Mutating a minibinder against a Methylacidimicrobium TIR domain-containing protein

The target, a TIR domain-containing protein from Methylacidimicrobium, has this sequence: MWFQQEECPADDEELGRVLLSWLTRKPEELPLESFCEEGGWPGPWEGHVDEIRRSCDRVVAVVSVSFEERVSACCDLGSAKEELGYHGIPRYGRLEIAIDSRTGDRTVRPLP

The starting design is an 87-residue minibinder: SRRRRKLRNRLGNLAHQAKHAERFSRSELAYSFAAFARAIRALVGSDHEVARRLVALLERMAERGSVSPEEYEEMIRLGRELVREVN

Modelled complex:
């Protein structure tokens, strides 16, 4: 879509904002669980675009994300008296977003 | 094994979320079910029968953003079976 005639910004800053907006609308495409070292789930994330590389047939962006990994405080607890909760661990990661300029197809993968 | 521990930990955390589903939005639950399906594919691959069945269940629950008591029990059963079968 962005790489049809009216939607691909030439300005990297604007492209970065469009990419972050898309990721916010498509949370199921964010593999944040790859950064959850304790097997927890991610809380709300924030991020920024570190780099955009353009070539004749694709755009590649690197996005830094930060969030709290939430881990059950009582995964194996048998206590019936206490309300189960979680604790948080600060996490950081980088995502690679690749966009095929011809089709608009997008992939998101975690970086090491 | 490291794979077994990762799956066990993820199952335990997902079980917590599903047990307390009223504390999470529909989209939060959908994300968590989809994320576990992705993790299973990454750690086990697509050829394992128990993994395929568990992924299919997770994807149905992710599509709805909810879990029934029957689905919860099946998820736990398949998850424990998968943990036992990986190295």
């Amino acid at each position: 879509m962005w790489f049809q005639q009216e939607e691909c910004p030439a300005d990297d800053e604007e492209l970065g904002r469009v990419l972050l907006s898309w990721l916010t609308r498509k949370p199921e495409e964010l593999p944040l669980e790859s950064f959850c070292e304790e097997g927890g789930w991610p809380g709300p994330w924030e991020g920024h675009v570190d780099e955009i590389r353009r070539s004749c047939d694709r755009v590649v962006a690197v996005v830094s994300v930060s969030f709290e990994e939430r881990v059950s405080a009582c995964c194996d607890l048998g206590s019936a008296k206490e309300e189960l909760g979680y604790h948080g661990i600060p996490r950081y990661g980088r995502l690679e977003i690749a966009i095929d300029s011809r089709t608009g197809d997008r992939t998101v993968r975690p970086l090491p | 094994s490291r794979r077994r521990r990762k799956l066990r930990n993820r199952l335990g955390n997902l079980a917590h979320q599903a047990k307390h589903a009223e504390r999470f939005s529909r989209s939060e639950l959908a994300y968590s079910f989809a994320a576990f399906a992705r993790a299973i594919r990454a750690l086990v691959g697509s050829d394992h029968e128990v993994a395929r069945r568990l992924v299919a269940l997770l994807e149905r629950m992710a599509e709805r953003g909810s879990v029934s008591p029957e689905e919860y029990e099946e998820m736990i059963r398949l998850g424990r079976e998968l943990v036992r079968e990986v190295n």

The site is mostly loop. It includes the target's P27 to E33, a stretch from G39 to W45 with several glycines and prolines around W41, and the region from R70 to G85. The binder approaches mainly with its first two helices. Every structure and effect on binding described here comes from computation rather than experiment. Each trial makes a mutation in the best design so far, the parent sequence, and is compared with it.

Trial 1 is R38Q, in the binder's second helix. The arginine forms a salt bridge with target E33 and hydrogen bonds to the backbone of target E28 and L30. Our model estimates that R38Q greatly diminishes binding, so it is dropped. The variant has no reliable docked position, probably because glutamine lacks the charge and reach to tie those groups together.

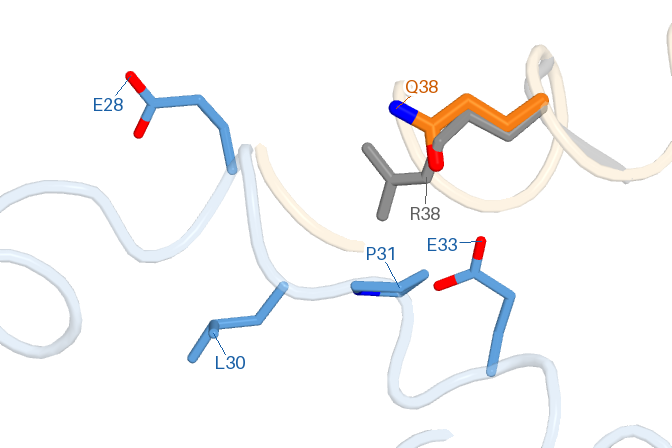
R38Q laid onto the parent's pose near target E28, L30, P31 and E33, with the old side chain gray, the new one orange and target residues blue. Each close-up shows one of several predicted models, with close polar atoms joined by dashes; the text follows the consensus of the predictions, so the two can differ.

Trial 2 is H20M, in the first helix, where the histidine has no consistent contact with the target. Introducing it is predicted to leave binding essentially intact, and the parent sequence stands. Methionine only grazes target K81 and E83, and binder R23 picks up a hydrogen bond to the target's E82 backbone, apparently too little to matter.

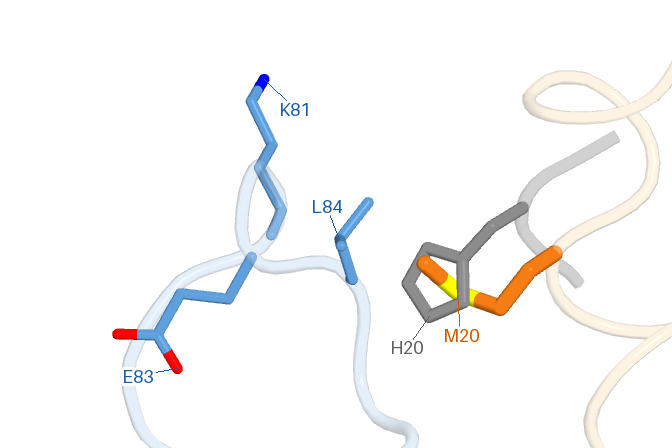
H20M with target K81, E83 and L84.

Trial 3, A35E, changes a second-helix alanine that rests against target E33. I'd call it a heavy loser for predicted binding, and it is discarded. No convincing complex emerges. A larger, negatively charged side chain beside E33 would likely bring both crowding and repulsion.

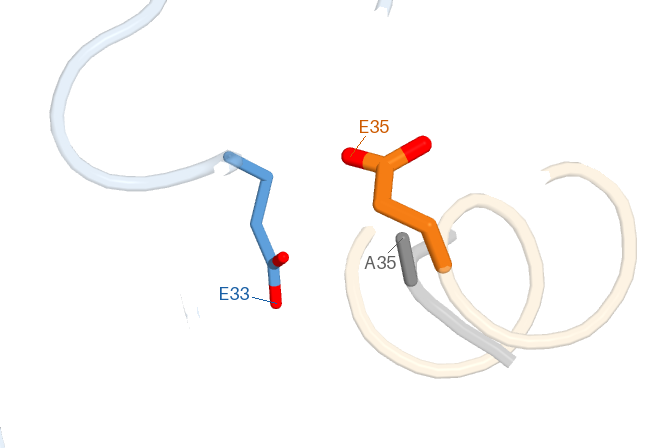
A35E beside target E33.

Trial 4 is R10G. This first-helix arginine lies against target E33 and G39 and hydrogen bonds to the E33 backbone. The model estimates a large loss of binding, so the arginine stays. The variant cannot be placed with confidence. Glycine removes the whole side chain and tends to loosen helices, and either could be responsible.

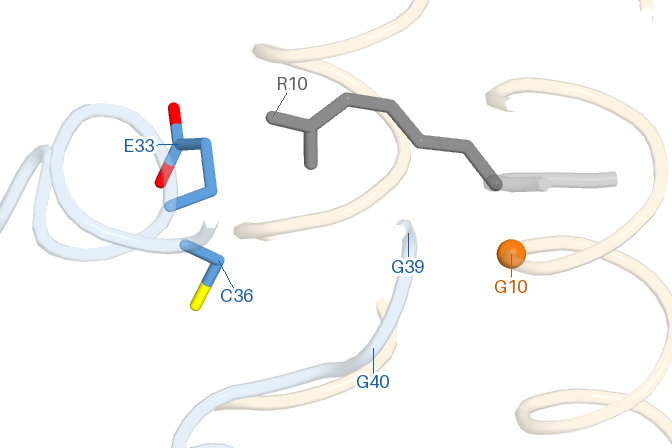
R10G with target E33, C36, G39 and G40.

Trial 5 is Q17E, at a first-helix glutamine that leans on target W41. Introducing it is expected to lower binding sharply, and it is not kept. The binding mode becomes uncertain. Since the shape hardly changes, I suspect the charge, which is poorly suited to a tryptophan ring on an already acidic target.

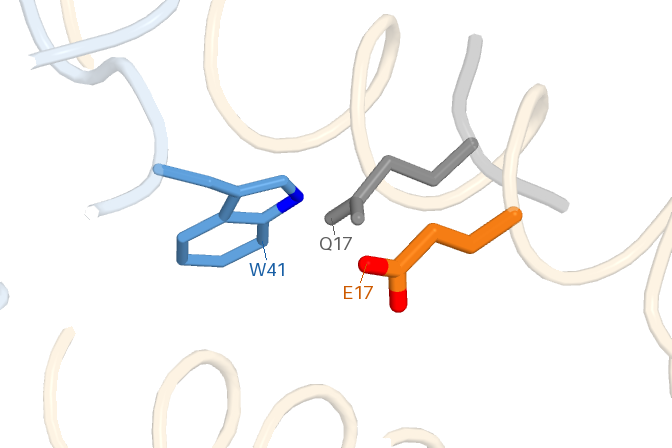
Q17E beside target W41.

Trial 6 is Y31M, in the second helix. The tyrosine contacts target P27 and P42, and hydrogen bonds to E33 and the backbone of L30 and L32. I'd call Y31M a big winner for predicted binding, and it becomes the parent sequence. Methionine gives up the hydrogen bonds and nestles against target P27, L32 and P42. A flexible, nonpolar side chain may simply fit this patch better. The first helix changes its contacts too: binder L11 reaches target L77 and binder H20 engages target E82 and E83, while binder H16 leaves target W41 and G85.

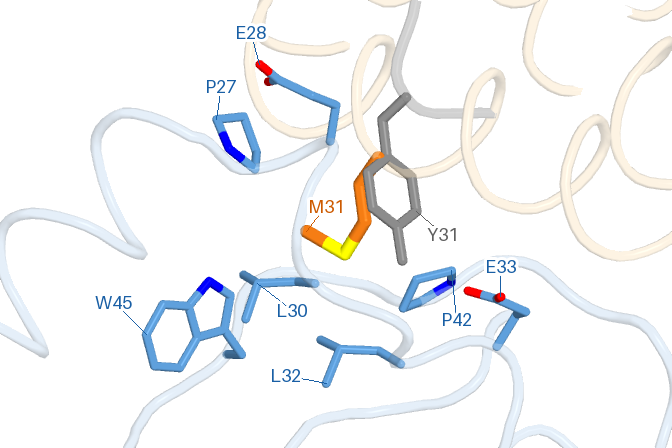
Y31M with target P27, E28, L30, L32, E33, P42 and W45.

Trial 7, A35L, returns to the alanine against target E33. Our model estimates that it strongly diminishes binding, and Y31M alone carries forward. Leucine touches target P42 as well as E33, but binder H20 loses target E82 and E83, and binder H16 loses target L84. Taken with A35E, this suggests a tight spot where extra bulk displaces the binder.

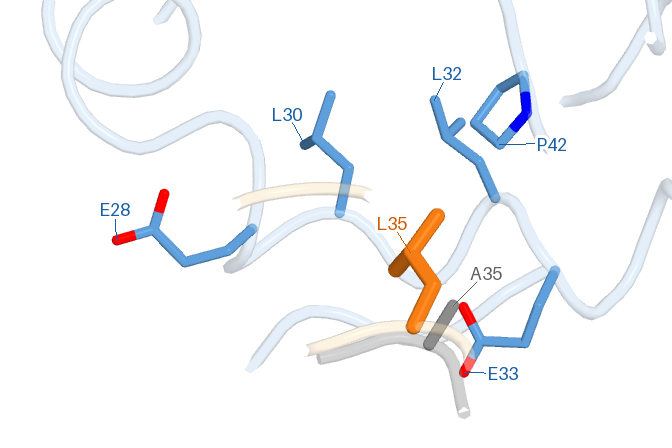
A35L with target E28, L30, L32, E33 and P42.

Trial 8 is E28Q, at the binder's own E28 in the second helix, which touches target P44 and forms a salt bridge with target R70. Introducing it is predicted to lower binding considerably, so the glutamate stays. Glutamine keeps the P44 contact but loses the salt bridge, and some first-helix contacts rearrange. The missing charge is the simplest explanation.

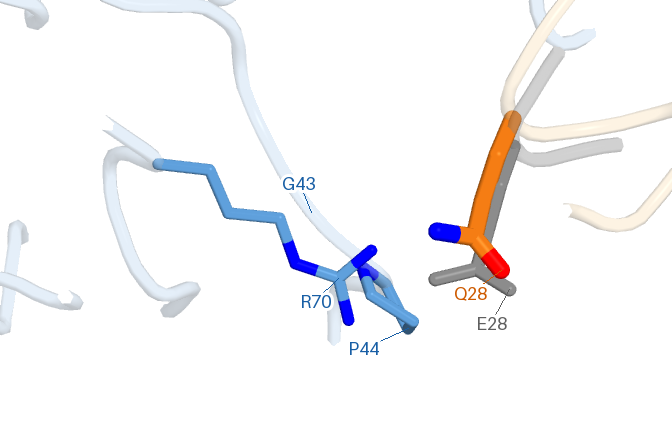
Binder E28Q with target G43, P44 and R70.

Trial 9 is H20K. In the current parent sequence, this histidine sits against target E83 and L84 and hydrogen bonds to the backbone of E82 and L84. I'd call H20K a major loser for predicted binding, and it is set aside. Lysine merely brushes target L84 and G85, and binder L11 loses target L77. Histidine probably matters once it is seated on this loop, which it was not when H20M was tried.

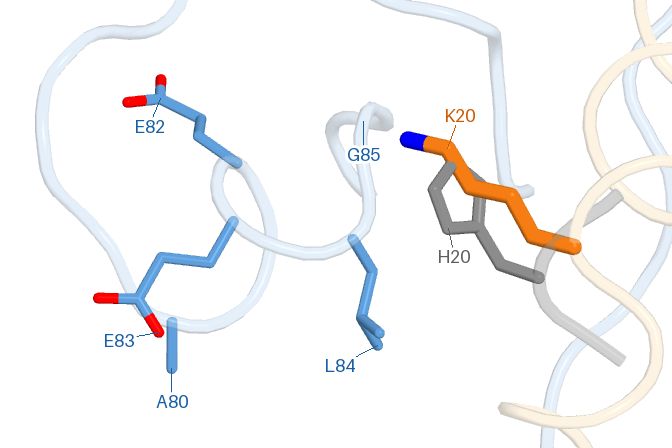
H20K with target A80, E82, E83, L84 and G85.

Trial 10, R23I, replaces a first-helix arginine lying against target L84. The model estimates much weaker binding, and the parent sequence is unchanged. Isoleucine finds no lasting contact, while binder F24 loses target L84 and binder H20 loses target E82 and E83. The short, branched side chain seems unable to reach as far as arginine, and its neighbours may depend on that support.

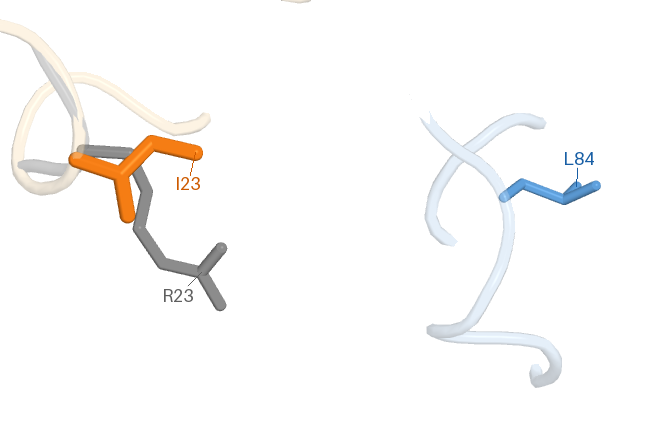
R23I beside target L84.

Trial 11 is Q17F, again at the glutamine on target W41. Introducing it is predicted to raise binding, and the parent sequence now carries Y31M and Q17F. Phenylalanine keeps the same partner, and an uncharged aromatic ring plausibly suits tryptophan better than glutamine or glutamate does. Elsewhere, binder A15 and K19 gain contacts with target L77 and K81 respectively, although binder M31 loses target L32 and binder H20 loses its bond to the target's E82 backbone.

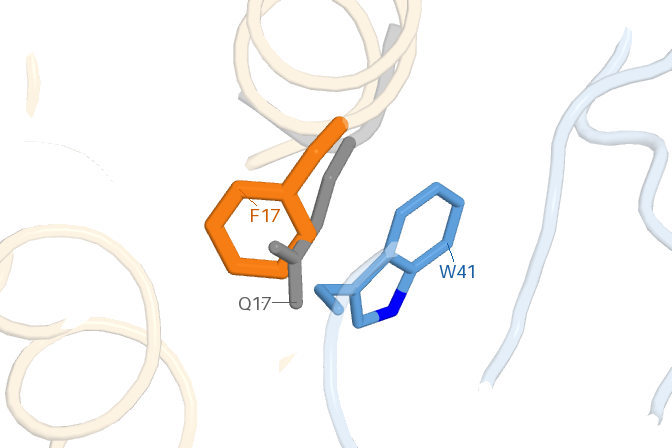
Q17F beside target W41.

Trial 12 is R80N, in the binder's fourth helix, where the arginine touches target L77. I'd call it neutral for predicted binding, and it is not adopted. Asparagine makes no stable contact, so this one looks dispensable, perhaps because binder L11, A15 and I76 also cover that leucine.

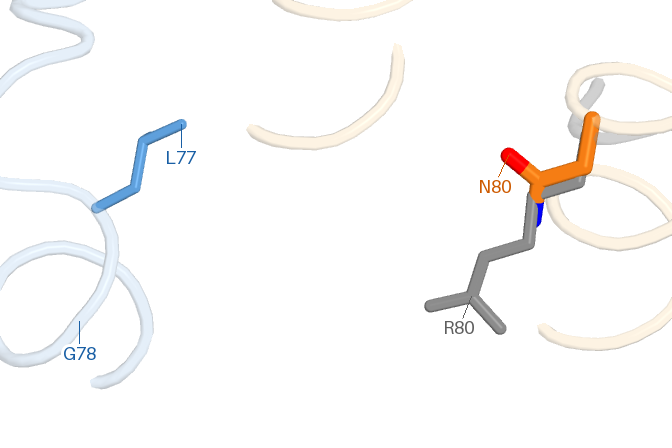
R80N with target L77 and G78.

Trial 13 is R10N. The arginine now hydrogen bonds to the backbone of target E33, C36 and G40 and lies against G39. Our model estimates almost no change in binding, so the parent sequence stands. Asparagine retains only the G39 contact, while binder K19 gains a salt bridge with target E82, which may compensate. R10G was tried in a different parent, but together they suggest that having a side chain here matters more than having arginine.

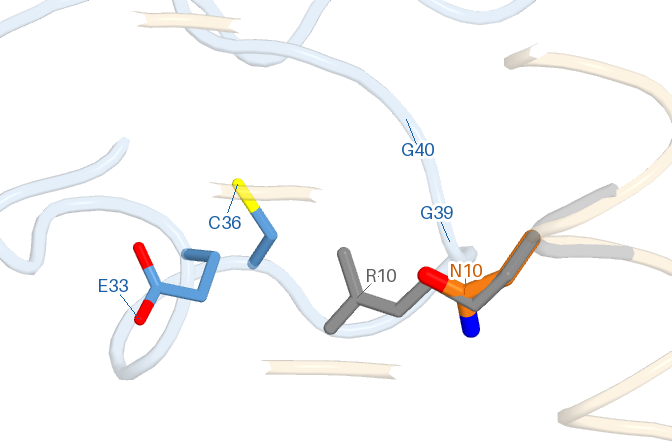
R10N with target E33, C36, G39 and G40.

Trial 14, K19V, changes a first-helix lysine that touches target A80 and K81 and hydrogen bonds to the A80 backbone. Introducing it is expected to leave binding about the same, and the lysine is retained. Valine has no persistent contact, and binder H20 shifts its backbone hydrogen bond from target K81 to E82. The lysine's contacts seem to contribute little.

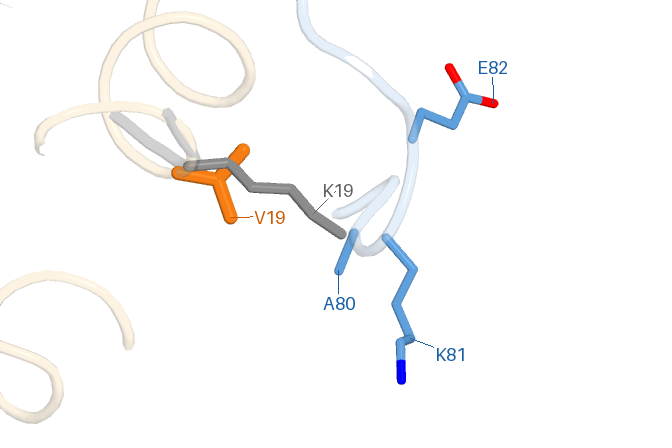
K19V with target A80, K81 and E82.

Trial 15 is H16S. This first-helix histidine contacts target S72 and L84 and hydrogen bonds to the G85 backbone. I'd call the mutation a draw for predicted binding, and it is not carried forward. Serine hydrogen bonds to target S72, and binder K19 gains contact with target E82, which may offset losing the ring.

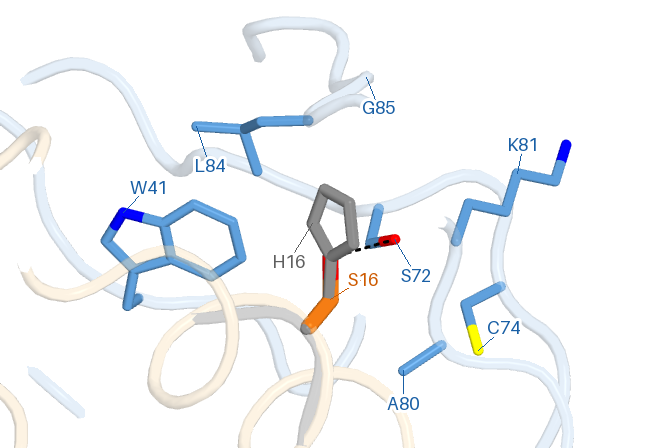
H16S with target W41, S72, C74, A80, K81, L84 and G85.

Trial 16 is F36R, at a second-helix phenylalanine against target W41. The model estimates that it diminishes binding, so the phenylalanine stays. Arginine leaves W41 and hydrogen bonds to the backbone of target G39 and G40, while binder R10 loses its own backbone bonds. Since R10N tolerates that loss, the missing aromatic contact is the likelier cause.

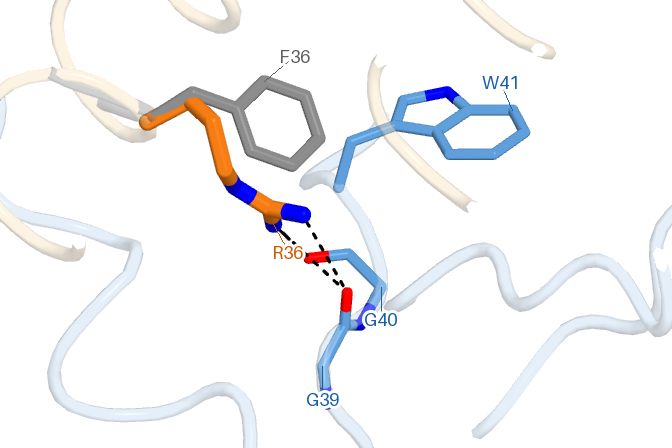
F36R with target G39, G40 and W41.

The best design combines Y31M and Q17F, has a confidently modelled interface, and is predicted to bind far better than the start: SRRRRKLRNRLGNLAHFAKHAERFSRSELAMSFAAFARAIRALVGSDHEVARRLVALLERMAERGSVSPEEYEEMIRLGRELVREVN

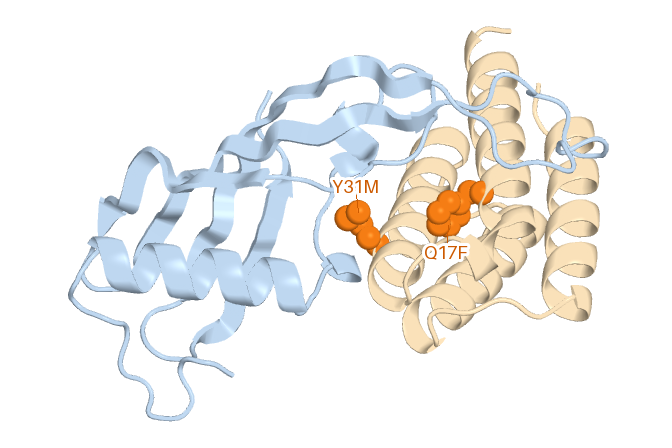
The whole final complex, with the target pale blue, the binder pale orange and the side chains that differ from the start as orange spheres.

For this target, the predictions favor nonpolar packing supported by well-placed charges. Target W41 is best served by aromatic residues at binder positions 17 and 36, and target P27 and P42 by methionine rather than tyrosine at 31. The charges worth keeping are binder R38, paired with target E33, and binder E28, paired with target R70. Binder position 35 should stay small, and the target's loop around L84 favors histidine at binder position 20, once seated, and the long arginine at 23.

Binder positions 16, 19 and 80 each accept a smaller residue with little predicted cost, and position 10 accepts asparagine. The changes to avoid are glycine at 10, charge at 17 or 36, bulk at 35, lysine at 20, a short branched residue at 23, and neutralizing either 28 or 38.